Interviewer: The target is the Fe2OG dioxygenase domain of the PKHD-type hydroxylase CYB_2270 from Synechococcus sp.

Target sequence: LIHSILISCYEAGMSYGTHTDDALMLDRHQLMRTDISFTLFLSAPEDYDGGELKIESSEGEQAYKLPAGALILYPASTLHRVEPVTRGIRYAAVSWVQS

Starting minibinder: MRIVEITIDRVEYNGSEVFELRVEDEEGTLTIIVPADERSLKDAFDLIVLLYGGDKNVKLKIKVGGKEYEAYVDDDKKLLEIFKKVAKELEKR

Predicted complex (target, then binder):
């Protein structure tokens, strides 16, 4: 099952601090597990500065700034953040999968 | 009958290895990136099956390491067999 899709928009000066996603989310009045998080990049990487998706692991951080149309999956329990956008606009589609 | 082509490669991204799954159908291409481990590969594989599993006449053509595998999207047993072979192919590096 896939949760409802959220479109995020980061303009210059916007960021999202380090967090994990909730293990359960309310979707249209129904509690659903969030096993896997995904981010679909909608802006081309050359259209904005900053805005990297940083994902933490036991071996450090990995930064992702993927081409428009590319999707990355990671466990919902993973610590992650969006670095400040300093130019342009970062659009992404974000959702969660119950597997 | 719809054919969905899936090309799976191990590629380097920012000094780390990831699995890249390119999913192509008549409407375009979706690129899925996951960490290069078997559990993440399974999650990507399951997402693809979920995306197409509502249609009875979808055949998945899966390409990895110069090999090709085919199964209907609703053939759970064959898809599990293919997943195991895909994971094995990706470990040959």
């Amino acid at each position: 099952l896939i949760h409802s899709i959220l479109i995020s928009c980061y303009e210059a000066g916007m960021s999202y601090g380090t967090h994990t996603d909730d293990a359960l989310m309310l979707d249209r009045h129904q509690l659903m597990r969030t096993d896997i998080s995904f981010t679909l990049f909608l802006s081309a990487p050359e259209d904005y500065d900053g805005g990297e998706l940083k994902i933490e692991s036991s071996e450090g951080e990995q930064a992702y700034k993927l081409p428009a149309g590319a999707l990355i999956l990671y466990p919902a329990s993973t610590l992650h953040r969006v670095e400040p956008v300093t130019r342009g606009i970062r659009y992404a589609a974000v959702s969660w999968v119950q597997s | 009958m719809r054919i969905v082509e899936i090309t799976i490669d191990r590629v380097e991204y920012n000094g780390s290895e990831v699995f890249e799954l390119r999913v192509e159908d008549e409407e375009g291409t979706l690129t899925i990136i996951v960490p290069a481990d078997e559990r993440s590969l399974k999650d990507a594989f399951d997402l693809i099956v979920l995306l197409y599993g509502g249609d009875k006449n979808v055949k998945l053509k899966i390409k990895v390491g110069g090999k090709e595998y085919e199964a209907y999207v609703d053939d759970d047993k064959k898809l599990l067999e293919i997943f195991k072979k895909v994971a094995k192919e990706l470990e040959k590096r």

Designer: Every structure and binding effect here is predicted by a model, and none is an experimental result.

Interviewer: The first candidate makes Y13E, N14T, L30V and T31V in the binder. What do the original residues touch, and what happens?

Designer: Y13, in strand 1, rests against target Y64 and L66 and hydrogen-bonds to the K65 backbone, while loop residue N14 bonds to the backbone of target A63. In strand 3, L30 grazes target L40, G69 and L71, and T31 contacts target A70 and pairs backbones with L71. The modelled interaction gets much weaker, with no reliable bound arrangement to show which substitution is responsible.

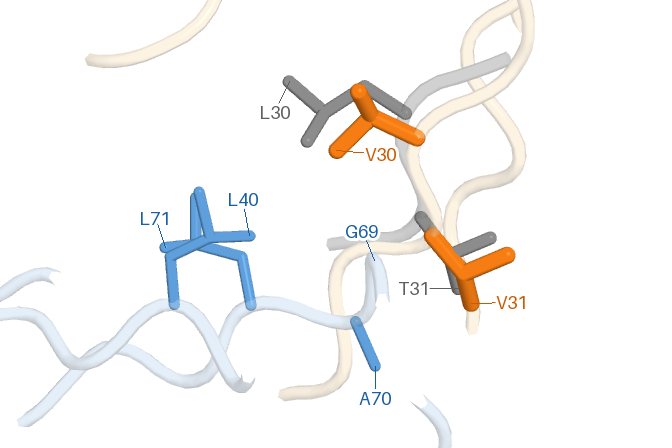
Binder T31V and L30V, with old side chains in gray, new ones in orange, and target L40, G69, A70 and L71 in blue. Only one of the repeated predictions is pictured each time, with dashes for its possible hydrogen bonds; the text counts only contacts that most of the models share.

Interviewer: What about Y13N alone, removing the ring that lies against target Y64 and L66?

Designer: Predicted binding is about the same, so the starting design remains the running best. N13 still contacts target Y64 and hydrogen-bonds to the backbone of A63 instead of K65. That may compensate for the missing ring.

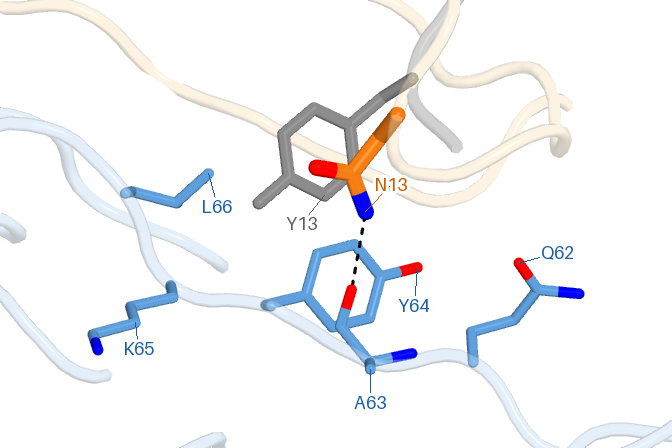
Binder Y13N beside target A63, Y64, K65 and L66.

Interviewer: And Y13L with I32N and L50V?

Designer: Besides the tyrosine, this replaces I32, which lies against target L71 and L73 from strand 3, and L50, which meets target L1 and I2 from helix 1. The candidate is far less likely to bind, by the model. No dependable pose emerges. A polar asparagine beside two leucines is a plausible cost, though it is not isolated.

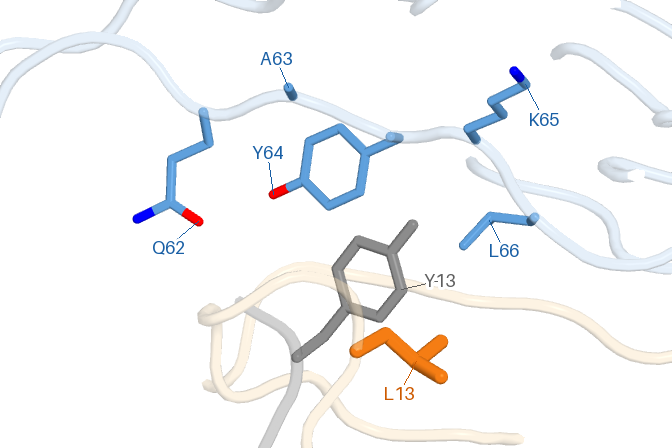
Binder Y13L near target Y64, K65 and L66.

Interviewer: How do Y13S, N14Q and T31H fare, at the positions facing target A63 to L66 and A70?

Designer: They are predicted to destabilize the complex greatly, and the binder cannot be placed with confidence. Threonine suits a β-strand, so histidine might disturb the backbone pairing, but the other substitutions could matter as much.

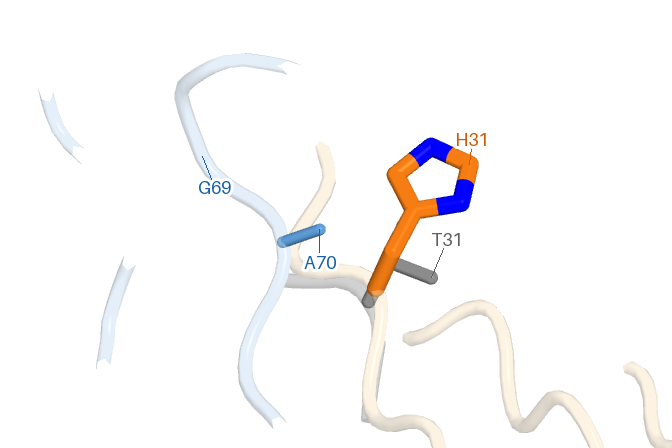
Binder T31H beside target G69 and A70.

Interviewer: V34A shortens a strand 3 side chain that leans on target L73. What follows?

Designer: Expected affinity is essentially unchanged, and the substitution is not kept. A34 only brushes target I72 and L73. Binder L47 loses its contact with target L73, while binder T31 gains a backbone hydrogen bond with target G69, so the gains and losses may cancel.

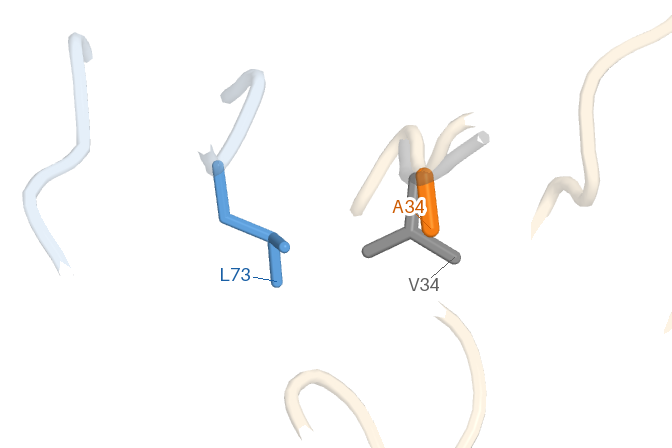
Binder V34A next to target L73.

Interviewer: What do D43E, A44T and L47F do in helix 1?

Designer: Originally D43 sits against target I36, while A44 skims target L73 and L47 presses on it. The combination is computed to be strongly unfavorable and yields no trustworthy complex. All three side chains grow, which might crowd the helix against the target.

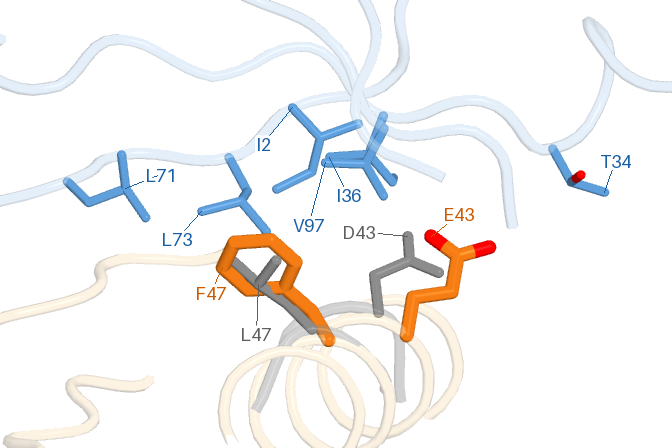
Binder L47F and D43E among target I2, I36, L71, L73 and V97.

Interviewer: Suppose Y13W, L30D, T31L and L50Y come together.

Designer: These alter the contacts around target Y64, G69 to L71, and L1 and I2. They are expected to reduce affinity sharply. The binder's position becomes uncertain, so I can only suggest that aspartate is poorly suited to the nearby leucines, or that the larger rings do not fit.

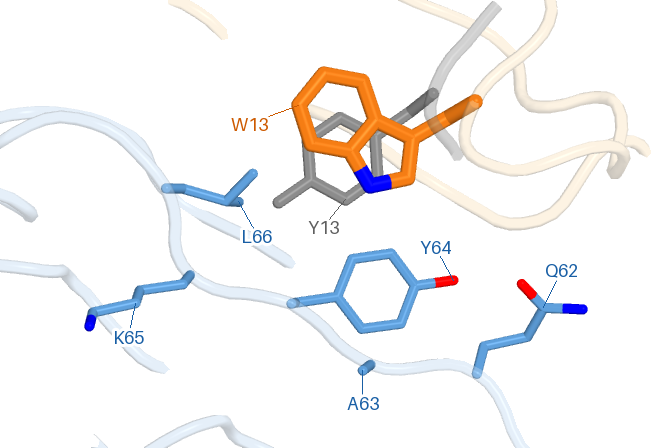
Binder Y13W with target Q62 through L66.

Interviewer: What happens with L30M, I32V, I33V and L47P?

Designer: I33, in strand 3, nestles against target L66 and I72 and makes backbone hydrogen bonds with L71 and L73. The other three positions also lie by those last two leucines. The modelled interaction weakens greatly, leaving no credible pose. Proline may disrupt helix 1, and the shorter valines may cover less hydrophobic surface.

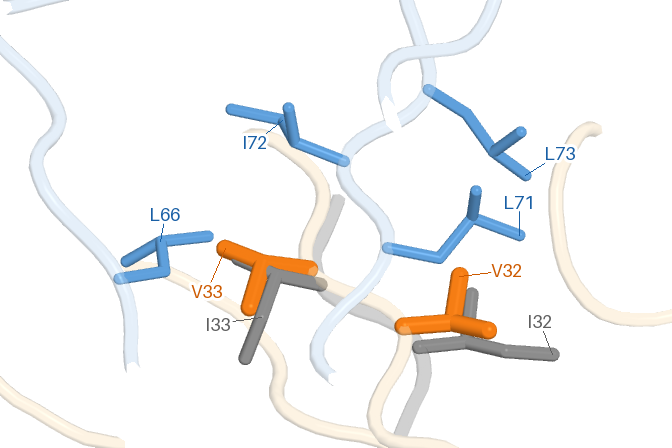
Binder I33V and I32V with target L66, L71, I72 and L73.

Interviewer: And N14T, L30S and V34I, where the old residues bond to target A63, graze L71 and contact L73, respectively?

Designer: By the model, binding becomes much less likely, and there are no dependable contacts to explain why. The starting design is still the running best.

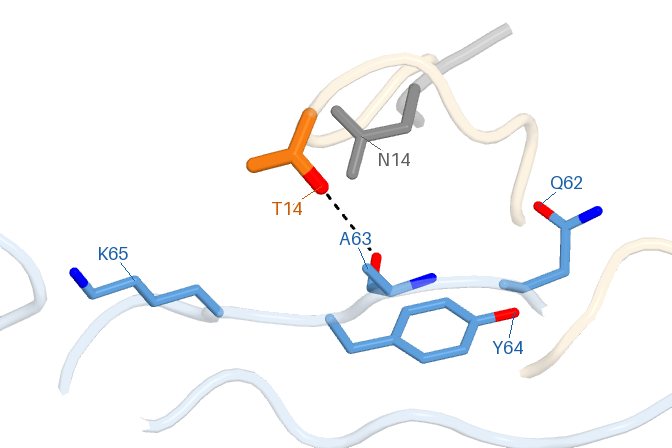
Binder N14T near target Q62, A63, Y64 and K65.

Interviewer: P35E replaces a loop proline just past strand 3 that scarcely reaches target L73. How does it compare?

Designer: It is predicted to stabilize the complex, and this becomes the running best. E35 makes only glancing contact with target S57 and Y64, which does not really explain the gain. Removing proline might let the end of the strand settle more comfortably.

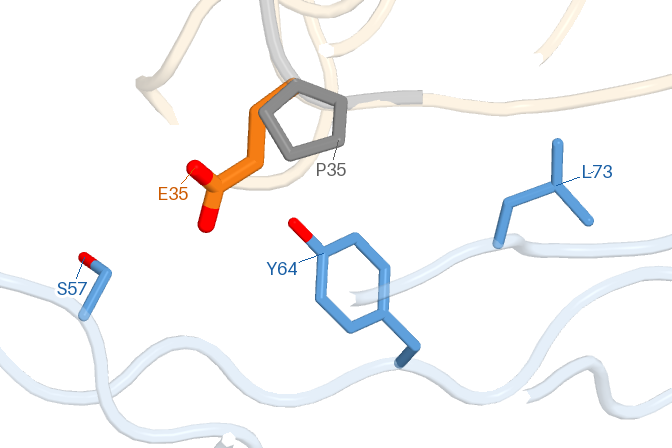
Binder P35E with target S57, Y64 and L73.

Interviewer: With E35 in place, what about Y13N, V34L, L47I and L50E?

Designer: Y13 lies on target Y64 and L66, V34 and L47 on target L73, and L50 on target L1 and I2. The set is computed to be highly unfavorable, with no clear binding mode. Y13N was tolerated alone, so suspicion falls on the others, perhaps the charge that L50E brings to a hydrophobic contact.

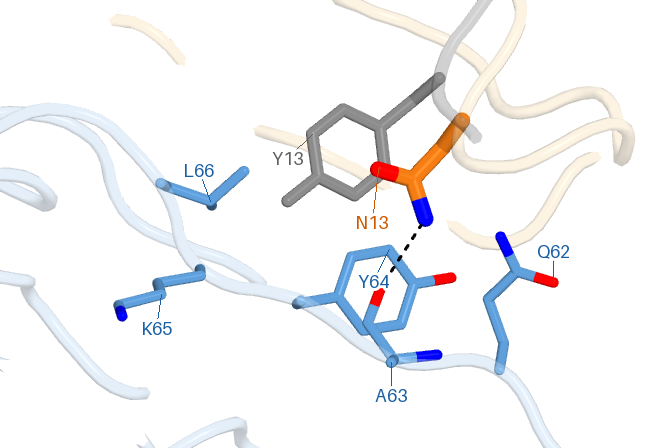
Binder Y13N alongside target Q62 through L66.

Interviewer: How about L30F, I33L, V34M and D43W?

Designer: In the running best, L30 now sits firmly against target L71. I33 contacts target L66 and I72, V34 target L73, and D43 target I36. The modelled interaction gets far weaker, although a pose survives. L33 keeps the backbone bonds and target L66 but loses I72, and F30 and M34 make only faint contacts. W43 reaches both target I36 and P75. Poorer packing along strand 3 may outweigh that addition.

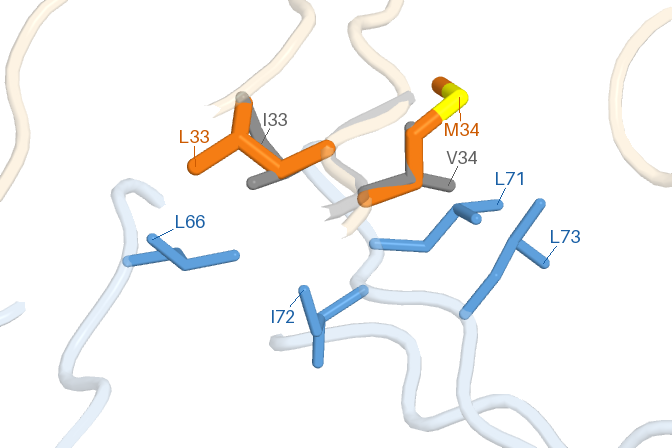
Binder I33L and V34M beside target L66, L71, I72 and L73.

Interviewer: What comes of S16A, E35N and D43G?

Designer: S16, in strand 2, hydrogen-bonds to target Q62, while E35 lies near target Y64 and D43 against target I36. Expected affinity drops steeply, and the model finds no convincing placement. Alanine lacks serine's hydroxyl and glycine tends to loosen helices, so either could contribute, as could losing the glutamate.

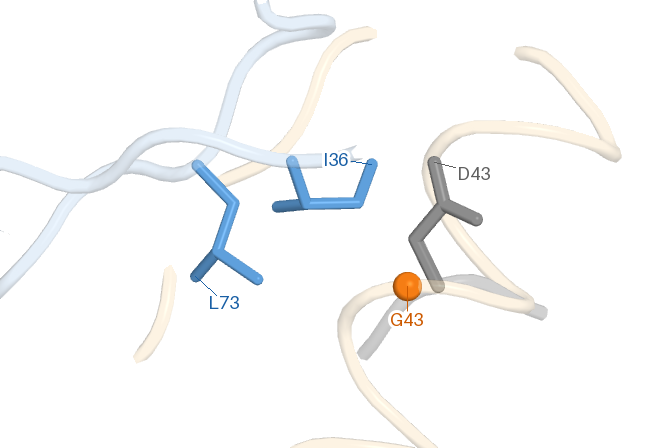
Binder D43G near target I36 and L73.

Interviewer: A36L and N57D are in loops, and S40N is in helix 1. None of the old residues touches the target consistently. What is the result?

Designer: Together they are expected to enhance affinity, and all three join the running best. N40 brushes target P75, while L36 and D57 make no lasting contact. Binder E35 now lies against target Y64 and hydrogen-bonds to it, though binder L50 loses target L1. The benefit may be indirect, through repositioning E35, and no single substitution can take the credit.

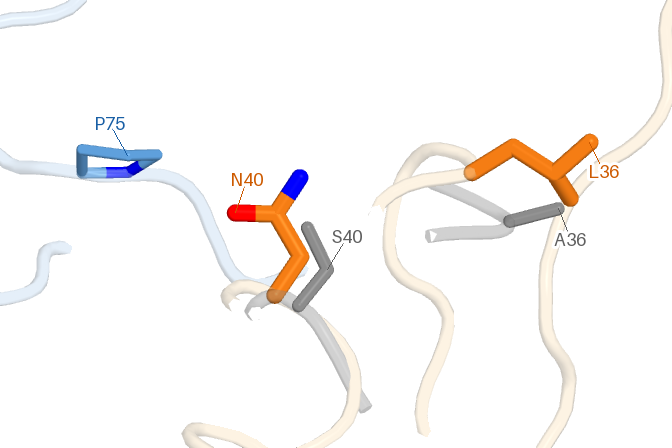
Binder S40N and A36L with target P75.

Interviewer: E24K reverses a charge in strand 2, also without a steady target contact. Does it matter?

Designer: The modelled interaction stays about level, so the running best keeps E24. Lysine does not engage the target either, which probably explains the indifference.

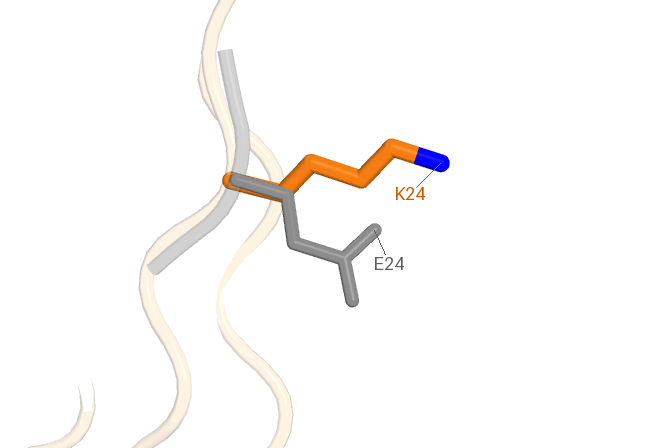
Binder E24K, with no target residue close enough to draw.

Interviewer: What about R22N, V34A, G65N and L79F?

Designer: Only V34 has a regular partner, target L73. R22 is in strand 2, G65 in a loop and L79 in helix 2. The combination is computed to be favorable and becomes the running best. A34 holds on to target L73, and the other three still make no steady contact. In helix 1, binder D46 gains a hydrogen bond to target S99, and binder L47 shifts from target L73 to F38 and L71. The helix may be seated better, but V34A alone was neutral earlier, so the cause is unresolved.

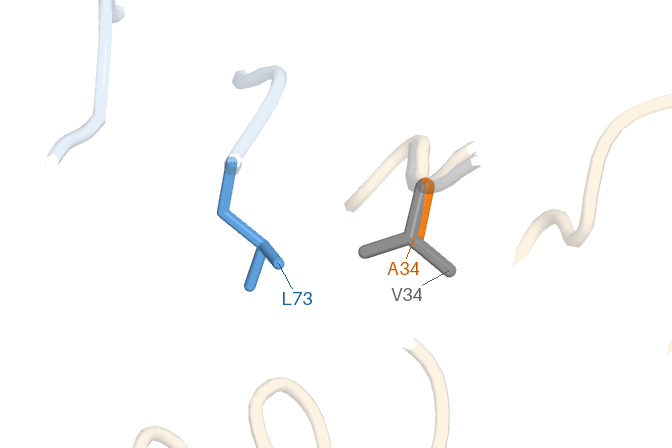
Binder V34A beside target L73.

Interviewer: From there, how do V18F, L30F, A44E and L47M compare?

Designer: V18, in strand 2, skims target Y64, and A44 skims target L73. L30 and L47 share target L71, with L47 also reaching target F38. The substitutions are predicted to destabilize the complex severely and are dropped. No reliable pose remains, but extra bulk or a charge beside target L73 could be responsible.

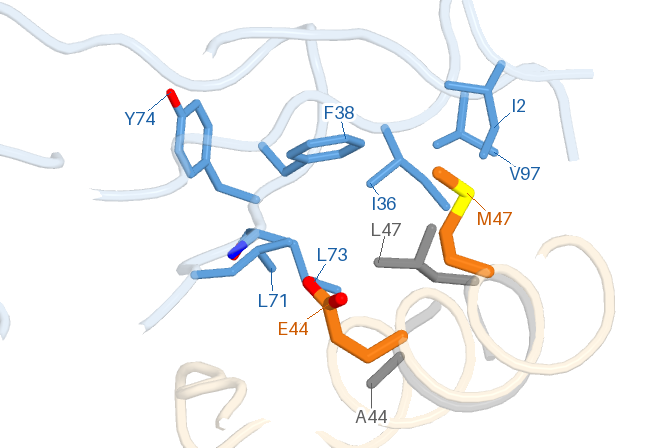
Binder L47M and A44E laid onto the earlier design's pose, with target I36, F38, L71 and L73.

Interviewer: And L30T, T31F, E35Q and L50M?

Designer: L30 and T31 contact target L71 and A70, E35 bonds to target Y64, and L50 again meets both target L1 and I2. This candidate is much less likely to bind, by the model, and is not kept. Its contacts cannot be trusted. Glutamine can still hydrogen-bond but lacks glutamate's charge, and its effect cannot be separated from the rest.

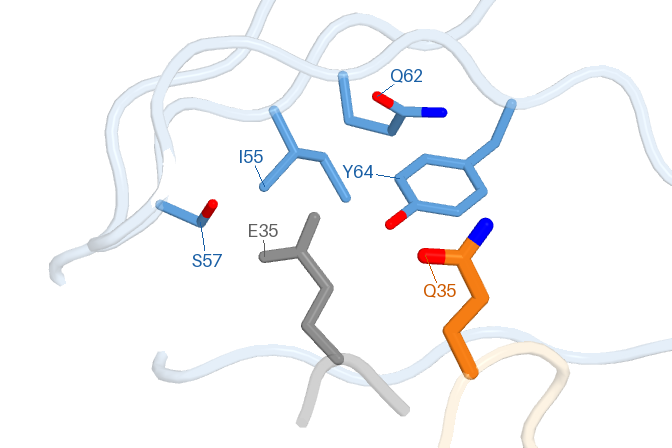
Binder E35Q laid onto the earlier design's pose, with target I55, S57, Q62 and Y64.

Interviewer: Which design comes out best overall?

Designer: The one carrying R22N, V34A, P35E, A36L, S40N, N57D, G65N and L79F. Its modelled interaction is far stronger than the starting design's, and its interface is predicted with confidence.

Final sequence: MRIVEITIDRVEYNGSEVFELNVEDEEGTLTIIAELDERNLKDAFDLIVLLYGGDKDVKLKIKVNGKEYEAYVDDDKKFLEIFKKVAKELEKR

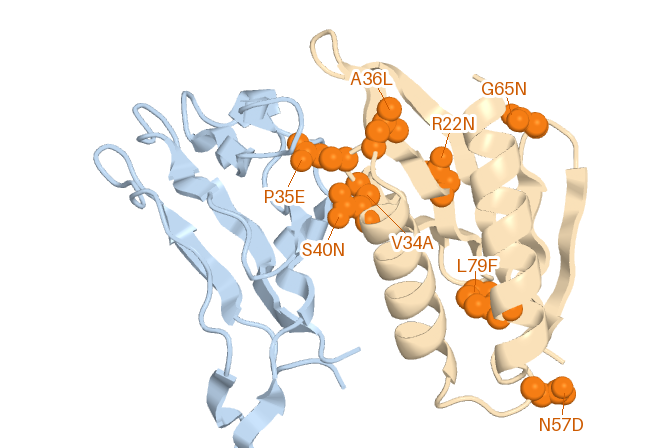
The whole final complex, with the target pale blue, the binder pale orange, and side chains that differ from the start as orange spheres.

Interviewer: So what does this target want from a binder?

Designer: The predictions favor a strand that pairs with the backbone of target L71 and L73, here through binder T31 and I33. Aliphatic side chains at binder L30, I32 and I33 cover target L66 and L71 to L73, and a small alanine suffices at binder position 34. Helix 1 extends the hydrophobic cover, with L47 on target F38 and L71 and L50 on target L1 and I2, while D43 meets target I36 and D46 bonds to target S99.

At the more polar edge, they favor glutamate over proline at binder position 35, beside target Y64, the only gain traced to a single substitution. Binder positions 13 and 14 offer hydrogen bonds to the target backbone, and either tyrosine or asparagine serves at 13. Substitutions outside the direct contacts may also help the interface settle.

They disfavor replacing several contact residues at once. Polar groups against the target's leucines, bulkier side chains along strand 3, and proline or glycine in helix 1 all look risky, though each appears only in combination with other substitutions.